A tryptophan on one of the target's strands marked this site, forming a largely nonpolar patch with a tyrosine, an isoleucine and an alanine, among several charged residues. The target was a thiamine phosphate synthase/TenI domain-containing protein from Bacillaceae, and the binder was a nanobody. All structures and outcomes here were computed, and none was confirmed by experiment.

Target sequence: MKLHLVTDGKHSSDLLISILADVHRYADAIHIREKDRSAGELAELVEILARKGVPKSKLIMNGRVDAAVRSGLAKVQLPAHGLPVKFVKEHYPYLGAGCSVHSVKEAIDREKDGADWLIAGHVFQTDSKNGLEPKGISFLQTICESVSIPVYAIGGVAPDVLPELKKLKVAGAAVMSYVFSADKPVDAAKELARKLKGGTADEDIL

Starting nanobody: DVQLQESGGGLVQAGGSLRLSCAASGSISDQLFTGWWRQAPGKEREFVARINSRPRSYLADSVKGRFTISIDSAENTLALQMNRLKPEDTAVYYCFAMDWDEYWGQGTQVTVSS

A model of the two together, with the target as the first chain:
Amino acid sequence: MKLHLVTDGKHSSDLLISILADVHRYADAIHIREKDRSAGELAELVEILARKGVPKSKLIMNGRVDAAVRSGLAKVQLPAHGLPVKFVKEHYPYLGAGCSVHSVKEAIDREKDGADWLIAGHVFQTDSKNGLEPKGISFLQTICESVSIPVYAIGGVAPDVLPELKKLKVAGAAVMSYVFSADKPVDAAKELARKLKGGTADEDIL
Amino acid sequence: DVQLQESGGGLVQAGGSLRLSCAASGSISDQLFTGWWRQAPGKEREFVARINSRPRSYLADSVKGRFTISIDSAENTLALQMNRLKPEDTAVYYCFAMDWDEYWGQGTQVTVSS
Repeated sequence: MKLHLVTDGKHSSDLLISILADVHRYADAIHIREKDRSAGELAELVEILARKGVPKSKLIMNGRVDAAVRSGLAKVQLPAHGLPVKFVKEHYPYLGAGCSVHSVKEAIDREKDGADWLIAGHVFQTDSKNGLEPKGISFLQTICESVSIPVYAIGGVAPDVLPELKKLKVAGAAVMSYVFSADKPVDAAKELARKLKGGTADEDIL
Repeated sequence: DVQLQESGGGLVQAGGSLRLSCAASGSISDQLFTGWWRQAPGKEREFVARINSRPRSYLADSVKGRFTISIDSAENTLALQMNRLKPEDTAVYYCFAMDWDEYWGQGTQVTVSS
């Protein structure tokens, strides 16, 4: 399973760069979700990250297709109510384009319209691990059975739910607050990466 | 890590056809998509075509109706059929594959003479 990290817009540039310079090693993708930054600030952020050793190929621009193109990024994540994926594919056919979806119908429609992957949420709708809902798992399972493109789970994802996700045919998980609101974001990312890559049936035999 | 190897480039007269092939060391069907870019002398690389495993394809406007992209899952190869070639199609053609990493071939020369 793959690990996506999603920035939360709550860090200064210096702190965000410091965090990402370390955590990228434990992630397969990093979504730059920084709503309060200009296109120029986003482009500068991307260049600084590249100089710090973060491959541009790991970076995904959230919502801002123009900023992705200006920064030389190859991937975008489209919000449910943002630019249609059909439009993005027509005008920027070289971009990898993921879609955020909140229903089975949206998932089917976005695949039909040319999405390369889906992020489905919110799967676990509580701020507390004690409040995790099995209902979100059935929603995610139905999406995975209804589409053939990769599906990633988002919303309330933490280490304790990863074994349950592995039983589904999800391609991975997208995580925002568990990492970026943690006291030690690097340690949180390491933990998630280890459990996503090491939590197989073979480990259960031990 | 996917390794990509292009073949099928060469010299062809204008109006002719060529078929490029790209062999991969890893599963092409496991990629988000695969495709072709090209670079003419003194120009930047430009997108030619992409395809995914469903399949769904997209082509650059300059090649629509002349080029066709396909995947052979059994042979694990990507192909580009190029028909009605023009001198402006002269370039080095690069195979690429995209997952969360990007993989590129070494390139194959296509030369279209008038």

In the starting model, the binder's CDR3 placed Trp100 against that patch, which included the target's Trp117 and Tyr152. CDR1 lay beside it, CDR2 directed three arginines toward the target's Glu111 to Asp116 stretch, and framework residues Trp37 and Phe47 covered the target's Pro93 and Tyr94.

## Variant 1: positions 33, 56 and 58

Changing phenylalanine 33 to glycine, arginine 56 to lysine and tyrosine 58 to histidine sharply reduced predicted binding. Phe33 in CDR1 had rested on the target's Leu95, Gly96 and Asp116. In CDR2, Arg56 had hydrogen-bonded to the target's Lys112 backbone, and Tyr58 had covered its Lys89 and Pro93. No reliable complex emerged, and the blame could not be divided.

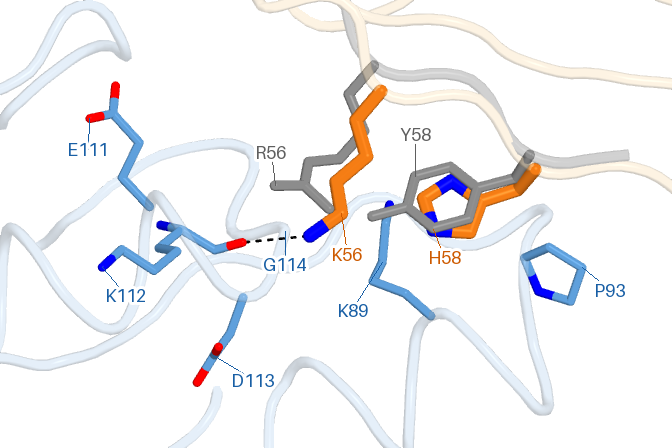
Arginine 56 to lysine and tyrosine 58 to histidine near target Lys89, Pro93 and Lys112, with old side chains gray, new ones orange and target residues blue. These views use one predicted model apiece and draw its polar contacts as dashes; only those that persist from model to model count as bonds in the text.

## Variant 2: positions 50, 54 and 56

Three CDR2 substitutions, arginine 50 to glutamine, arginine 54 to asparagine and arginine 56 to tyrosine, were predicted to diminish binding. Salt bridges to the target's Asp116 and Glu111 disappeared, as did hydrogen bonds to its Ser148 and the backbone of Pro93, Leu95 and Lys112. The binder's Asn52 gained hydrogen bonds to target Ala115 and Asp116, apparently too little compensation.

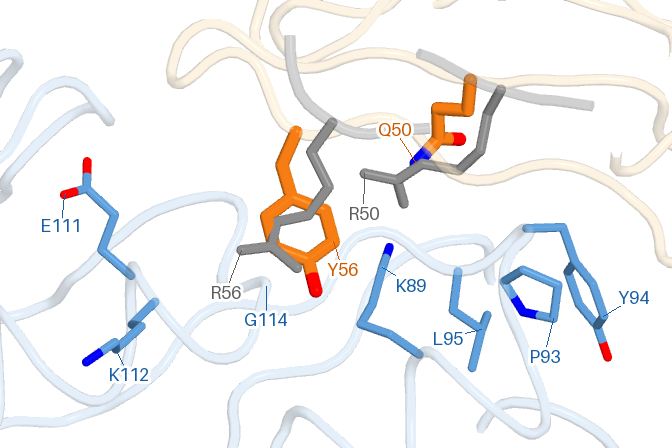
Arginine 50 to glutamine and arginine 56 to tyrosine near target Pro93, Leu95 and Lys112.

## Variant 3: position 100

With tryptophan 100 changed to phenylalanine in CDR3, predicted binding was essentially unchanged. The smaller ring lost the hydrogen bond to the target's Tyr152 and no longer reached Lys2 or Asp28, but still met His4, Ala29, Ile60, Lys75, Trp117 and Tyr152. Aromatic packing therefore seemed more important than that bond. Tryptophan stayed.

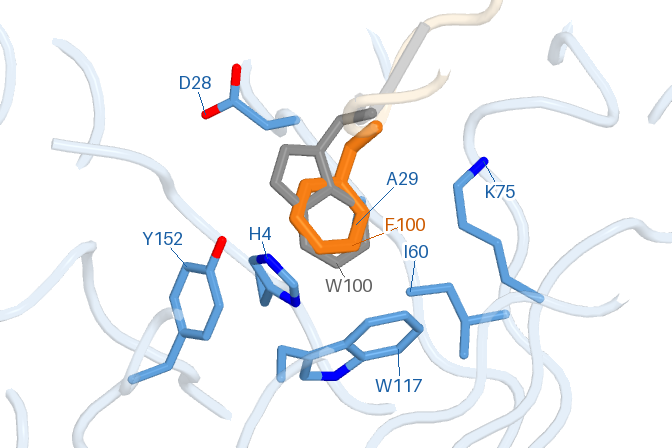
Tryptophan 100 to phenylalanine among target Ile60, Trp117 and Tyr152.

## Variant 4: position 100

Changing tryptophan 100 to tyrosine greatly reduced predicted binding. Where tryptophan had covered the nonpolar patch, the nanobody now could not be placed with confidence. Since phenylalanine was tolerated, the added hydroxyl may have been costly to bury there.

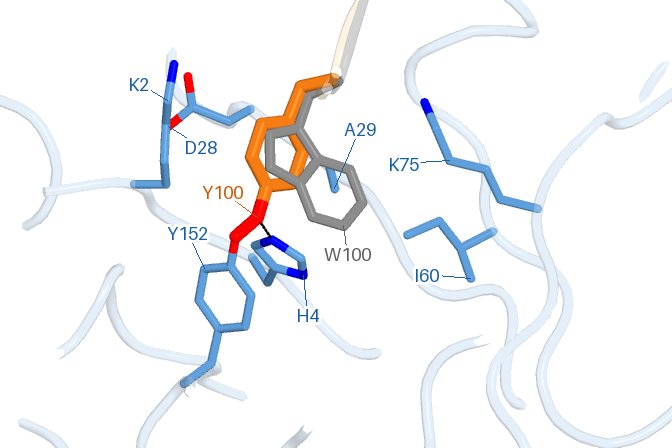
Tryptophan 100 to tyrosine among target His4, Ile60 and Tyr152.

## Variant 5: position 53

Changing serine 53 to alanine in CDR2 improved predicted binding. Neither residue touched the target consistently, so the contacts did not explain the gain. This variant became the running best.

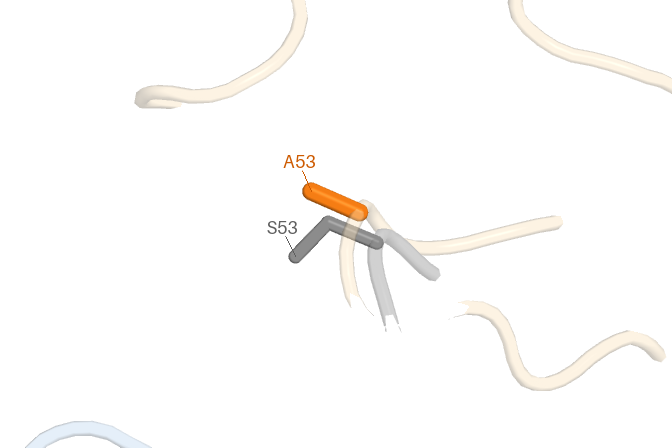
Serine 53 to alanine, with no target residue close enough to draw.

## Variant 6: position 100

The substitution of tryptophan 100 to valine was predicted to diminish binding severely. No dependable arrangement replaced the indole's contacts with the target's Ile60, Trp117 and Tyr152. Valine is nonpolar, but was probably too short to span the surface that tryptophan or phenylalanine covered.

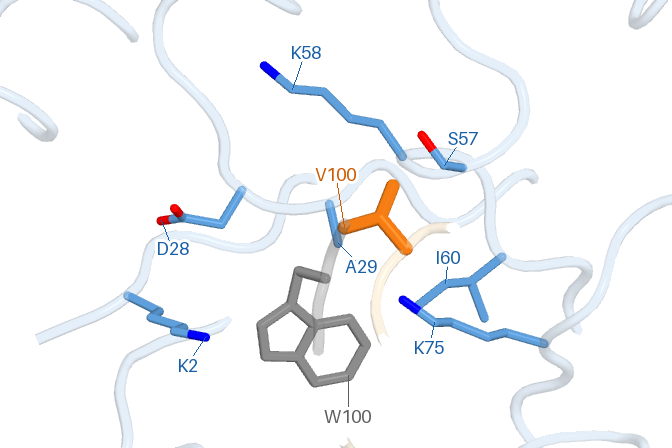
Tryptophan 100 to valine near target Ala29, Ile60 and Lys75.

## Variant 7: positions 32, 33 and 99

This variant changed leucine 32 to phenylalanine, phenylalanine 33 to tyrosine and aspartate 99 to glycine, and predicted binding was reduced. In CDR1, Phe32 kept contact with the target's Trp117 but exchanged Pro150 for Asp116. Tyr33 gave up packing against target Gly96 and Asp116 for a hydrogen bond to the Tyr94 backbone. In CDR3, Gly99 only grazed target Lys75, which the Asp99 backbone had hydrogen-bonded. Any of these losses could have contributed.

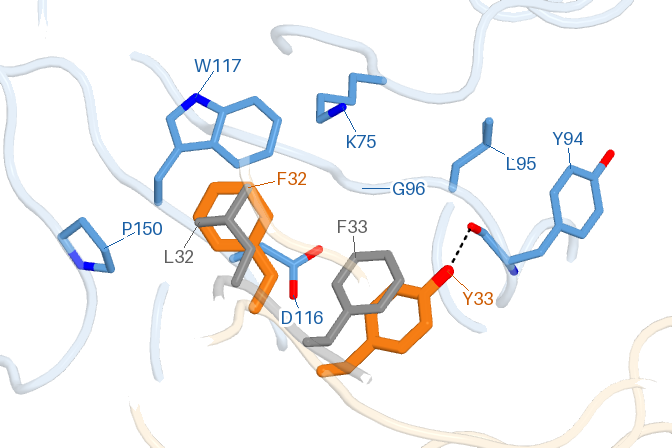
Phenylalanine 33 to tyrosine and leucine 32 to phenylalanine near target Tyr94, Asp116 and Trp117.

## Variant 8: position 58

Changing tyrosine 58 to phenylalanine was predicted to boost binding. The CDR2 ring stayed against the target's Lys89 and Pro93 and now also reached Gly114. The binder's Arg50 gained contact with target Tyr94, while its Asn52 hydrogen-bonded to target Asp116 and the Ala115 backbone. Removing the hydroxyl may have let the loop settle closer. Phe58 joined Ala53 in the running best.

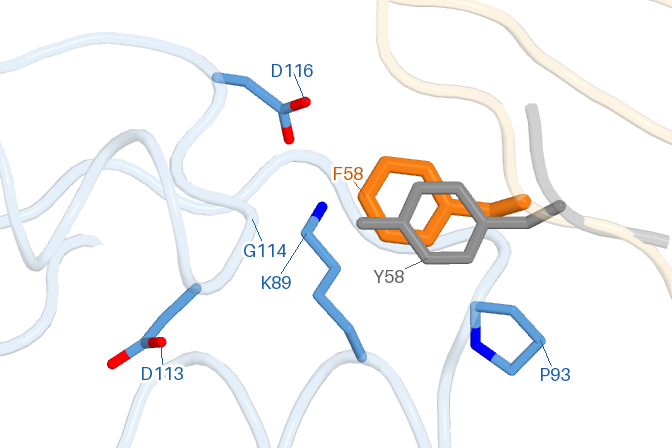
Tyrosine 58 to phenylalanine beside target Lys89, Pro93 and Gly114.

## Variant 9: position 55

After proline 55 was changed to arginine, predicted binding was much reduced. Neither residue made a lasting target contact, although the binder's Phe33 lost touch with target Asp116. Proline restricts the backbone, so it may have held CDR2 in a useful shape.

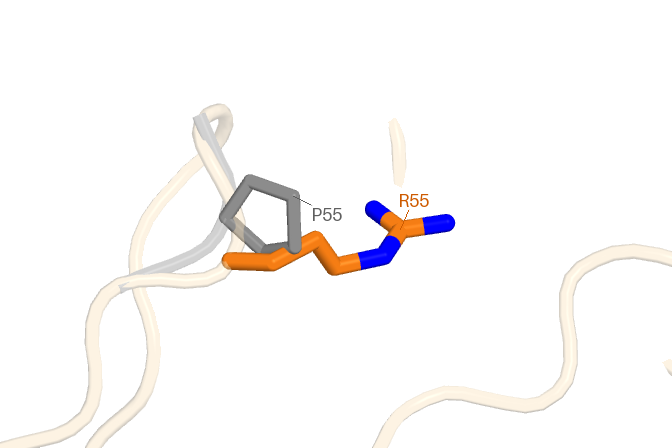
Proline 55 to arginine, with no target residue near enough to show.

## Variant 10: positions 28, 33 and 54

Together, isoleucine 28 to leucine, phenylalanine 33 to tryptophan and arginine 54 to alanine improved predicted binding. In CDR1, position 28 remained without steady contact, while the larger Trp33 kept the target's Gly96 and Asp116 and added Lys75. In CDR2, Ala54 still touched target Glu111 without the salt bridge, and Ala53 reached target Ile149. The extra packing plausibly outweighed the lost charge pair, though no substitution was tested alone. All three were carried forward.

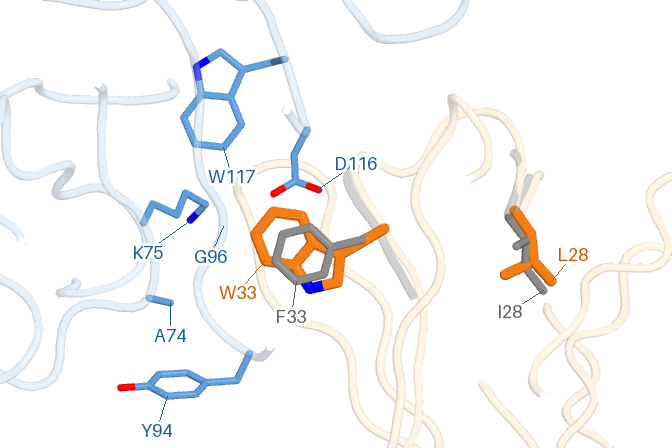
Phenylalanine 33 to tryptophan and isoleucine 28 to leucine, with target Lys75, Gly96 and Asp116.

## Variant 11: position 102

Changing glutamate 102 to tryptophan in CDR3 strongly reduced predicted binding. Glutamate had leaned on Ser57 in a target helix, and the variant yielded no trustworthy complex. A bulky indole may not have fitted this polar spot.

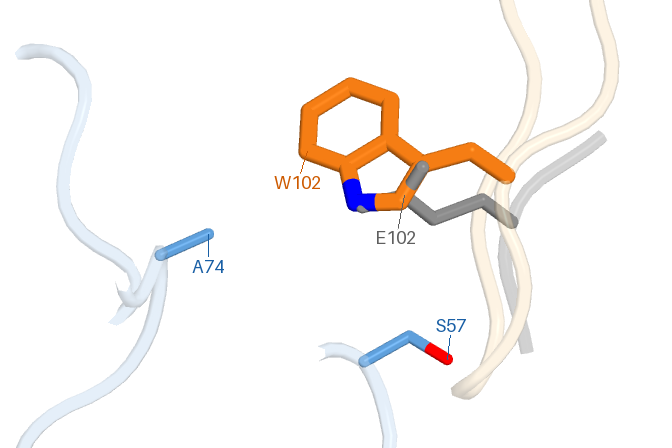
Glutamate 102 to tryptophan near target Ser57 and Ala74.

## Variant 12: position 54

Going from alanine 54 to glycine left predicted binding about unchanged. Alanine had rested against the target's Glu111, whereas glycine merely brushed Glu111, Ser148 and Ile149, suggesting that the methyl group contributed little. The running best kept alanine.

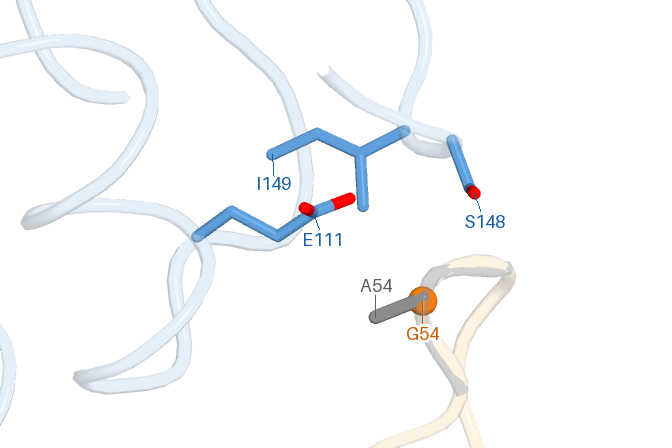
Alanine 54 to glycine near target Glu111, Ser148 and Ile149.

## Variant 13: position 56

Changing arginine 56 to glycine was predicted to diminish binding greatly. CDR2 lost its hydrogen bond to the target's Lys112 backbone and this residue's contact with Gly114. The binder's Trp33 also left target Lys75, Gly96 and Asp116 for Tyr94, while its Leu32 gained target Trp117. Such distant shifts suggested that the long arginine helped orient the whole nanobody.

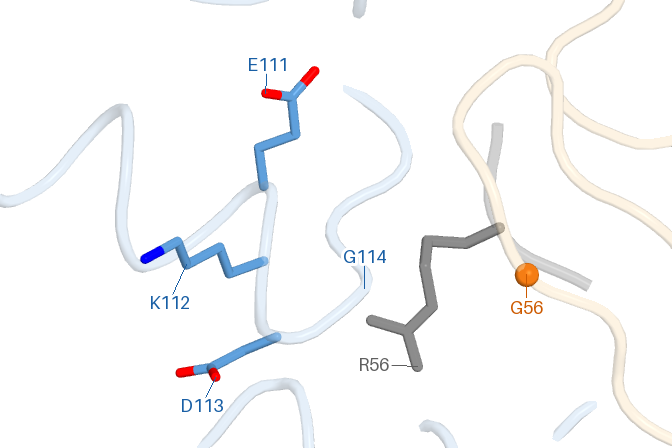
Arginine 56 to glycine beside target Lys112 and Gly114.

## Variant 14: position 59

With leucine 59 changed to arginine in CDR2, predicted binding was roughly unchanged. Both side chains only skimmed the target's Pro93, so the new charge probably had little to act on. Leucine was retained.

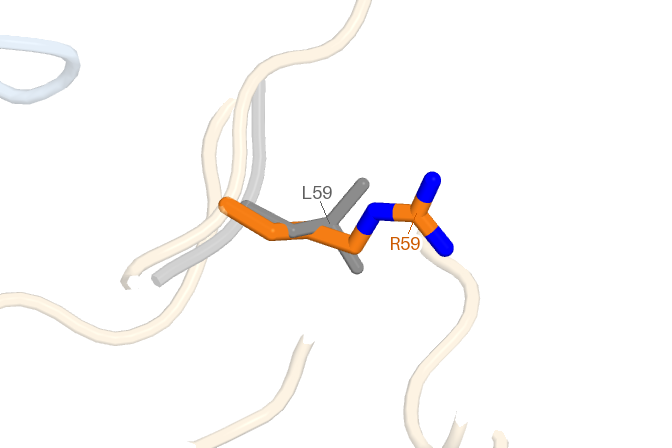
Leucine 59 to arginine, with no target residue within drawing range.

## Variant 15: positions 54, 58 and 99

Combining alanine 54 to serine, phenylalanine 58 to tyrosine and aspartate 99 to leucine sharply reduced predicted binding. Ser54 still met the target's Glu111. Tyr58 kept target Lys89 and hydrogen-bonded to the Gly114 backbone, but left Pro93. Leu99 lost aspartate's salt bridge to target Lys2 and scarcely reached Lys75. Tyrosine had already proved less favorable at 58, and the missing charge pair may have added to the cost.

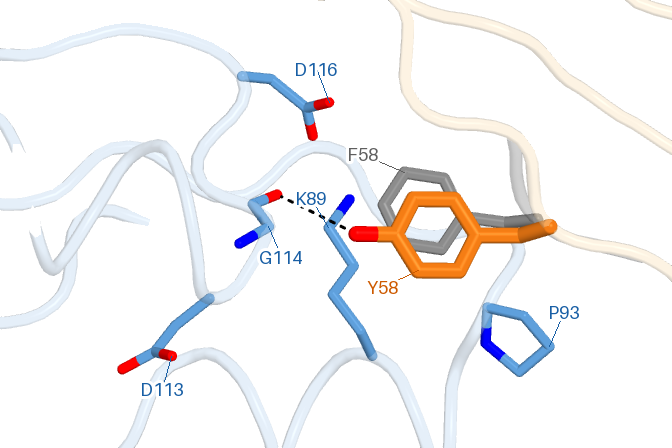
Phenylalanine 58 to tyrosine beside target Lys89, Pro93 and Gly114.

## Variant 16: position 59

Changing leucine 59 to glycine left predicted binding effectively unchanged. Contact with the target's Pro93 remained marginal, consistent with this side chain doing little at the interface. Leucine again stayed.

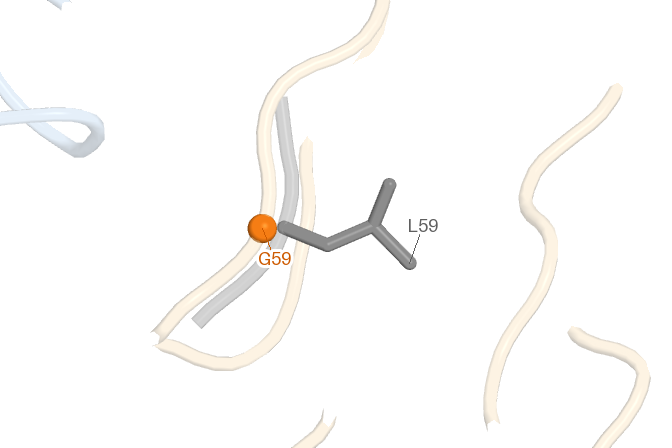
Leucine 59 to glycine, with no target residue close enough to include.

## What the predictions favored

The best design was variant 10, with predicted binding greatly improved over the start. It carried isoleucine 28 to leucine, phenylalanine 33 to tryptophan, serine 53 to alanine, arginine 54 to alanine and tyrosine 58 to phenylalanine.

Final nanobody: DVQLQESGGGLVQAGGSLRLSCAASGSLSDQLWTGWWRQAPGKEREFVARINAAPRSFLADSVKGRFTISIDSAENTLALQMNRLKPEDTAVYYCFAMDWDEYWGQGTQVTVSS

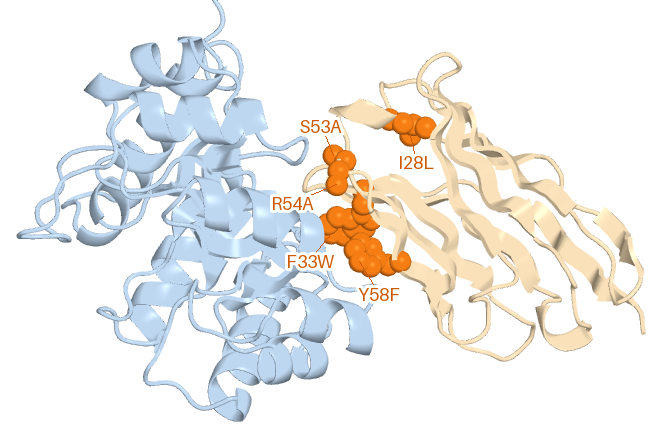
The final complex, with the target pale blue, the binder pale orange and side chains that differ from the start as orange spheres.

The predictions favored tryptophan or phenylalanine at binder position 100, against the target's Trp117 patch, and phenylalanine at 58, over its Lys89, Pro93 and Gly114. They also favored Arg56 reaching the target backbone, with Pro55 and Ala53 nearby. Trp33 and the Asp99 salt bridge looked useful, as did Arg50 pairing with target Asp116, but these were only changed alongside other positions. The framework aromatics over target Pro93 and Tyr94 were never varied.

Binder position 54 accepted alanine or glycine, and 59 tolerated very different side chains. The models argued against tyrosine or valine at 100, tryptophan at 102, arginine at 55, glycine at 56, and replacing all three CDR2 arginines at once.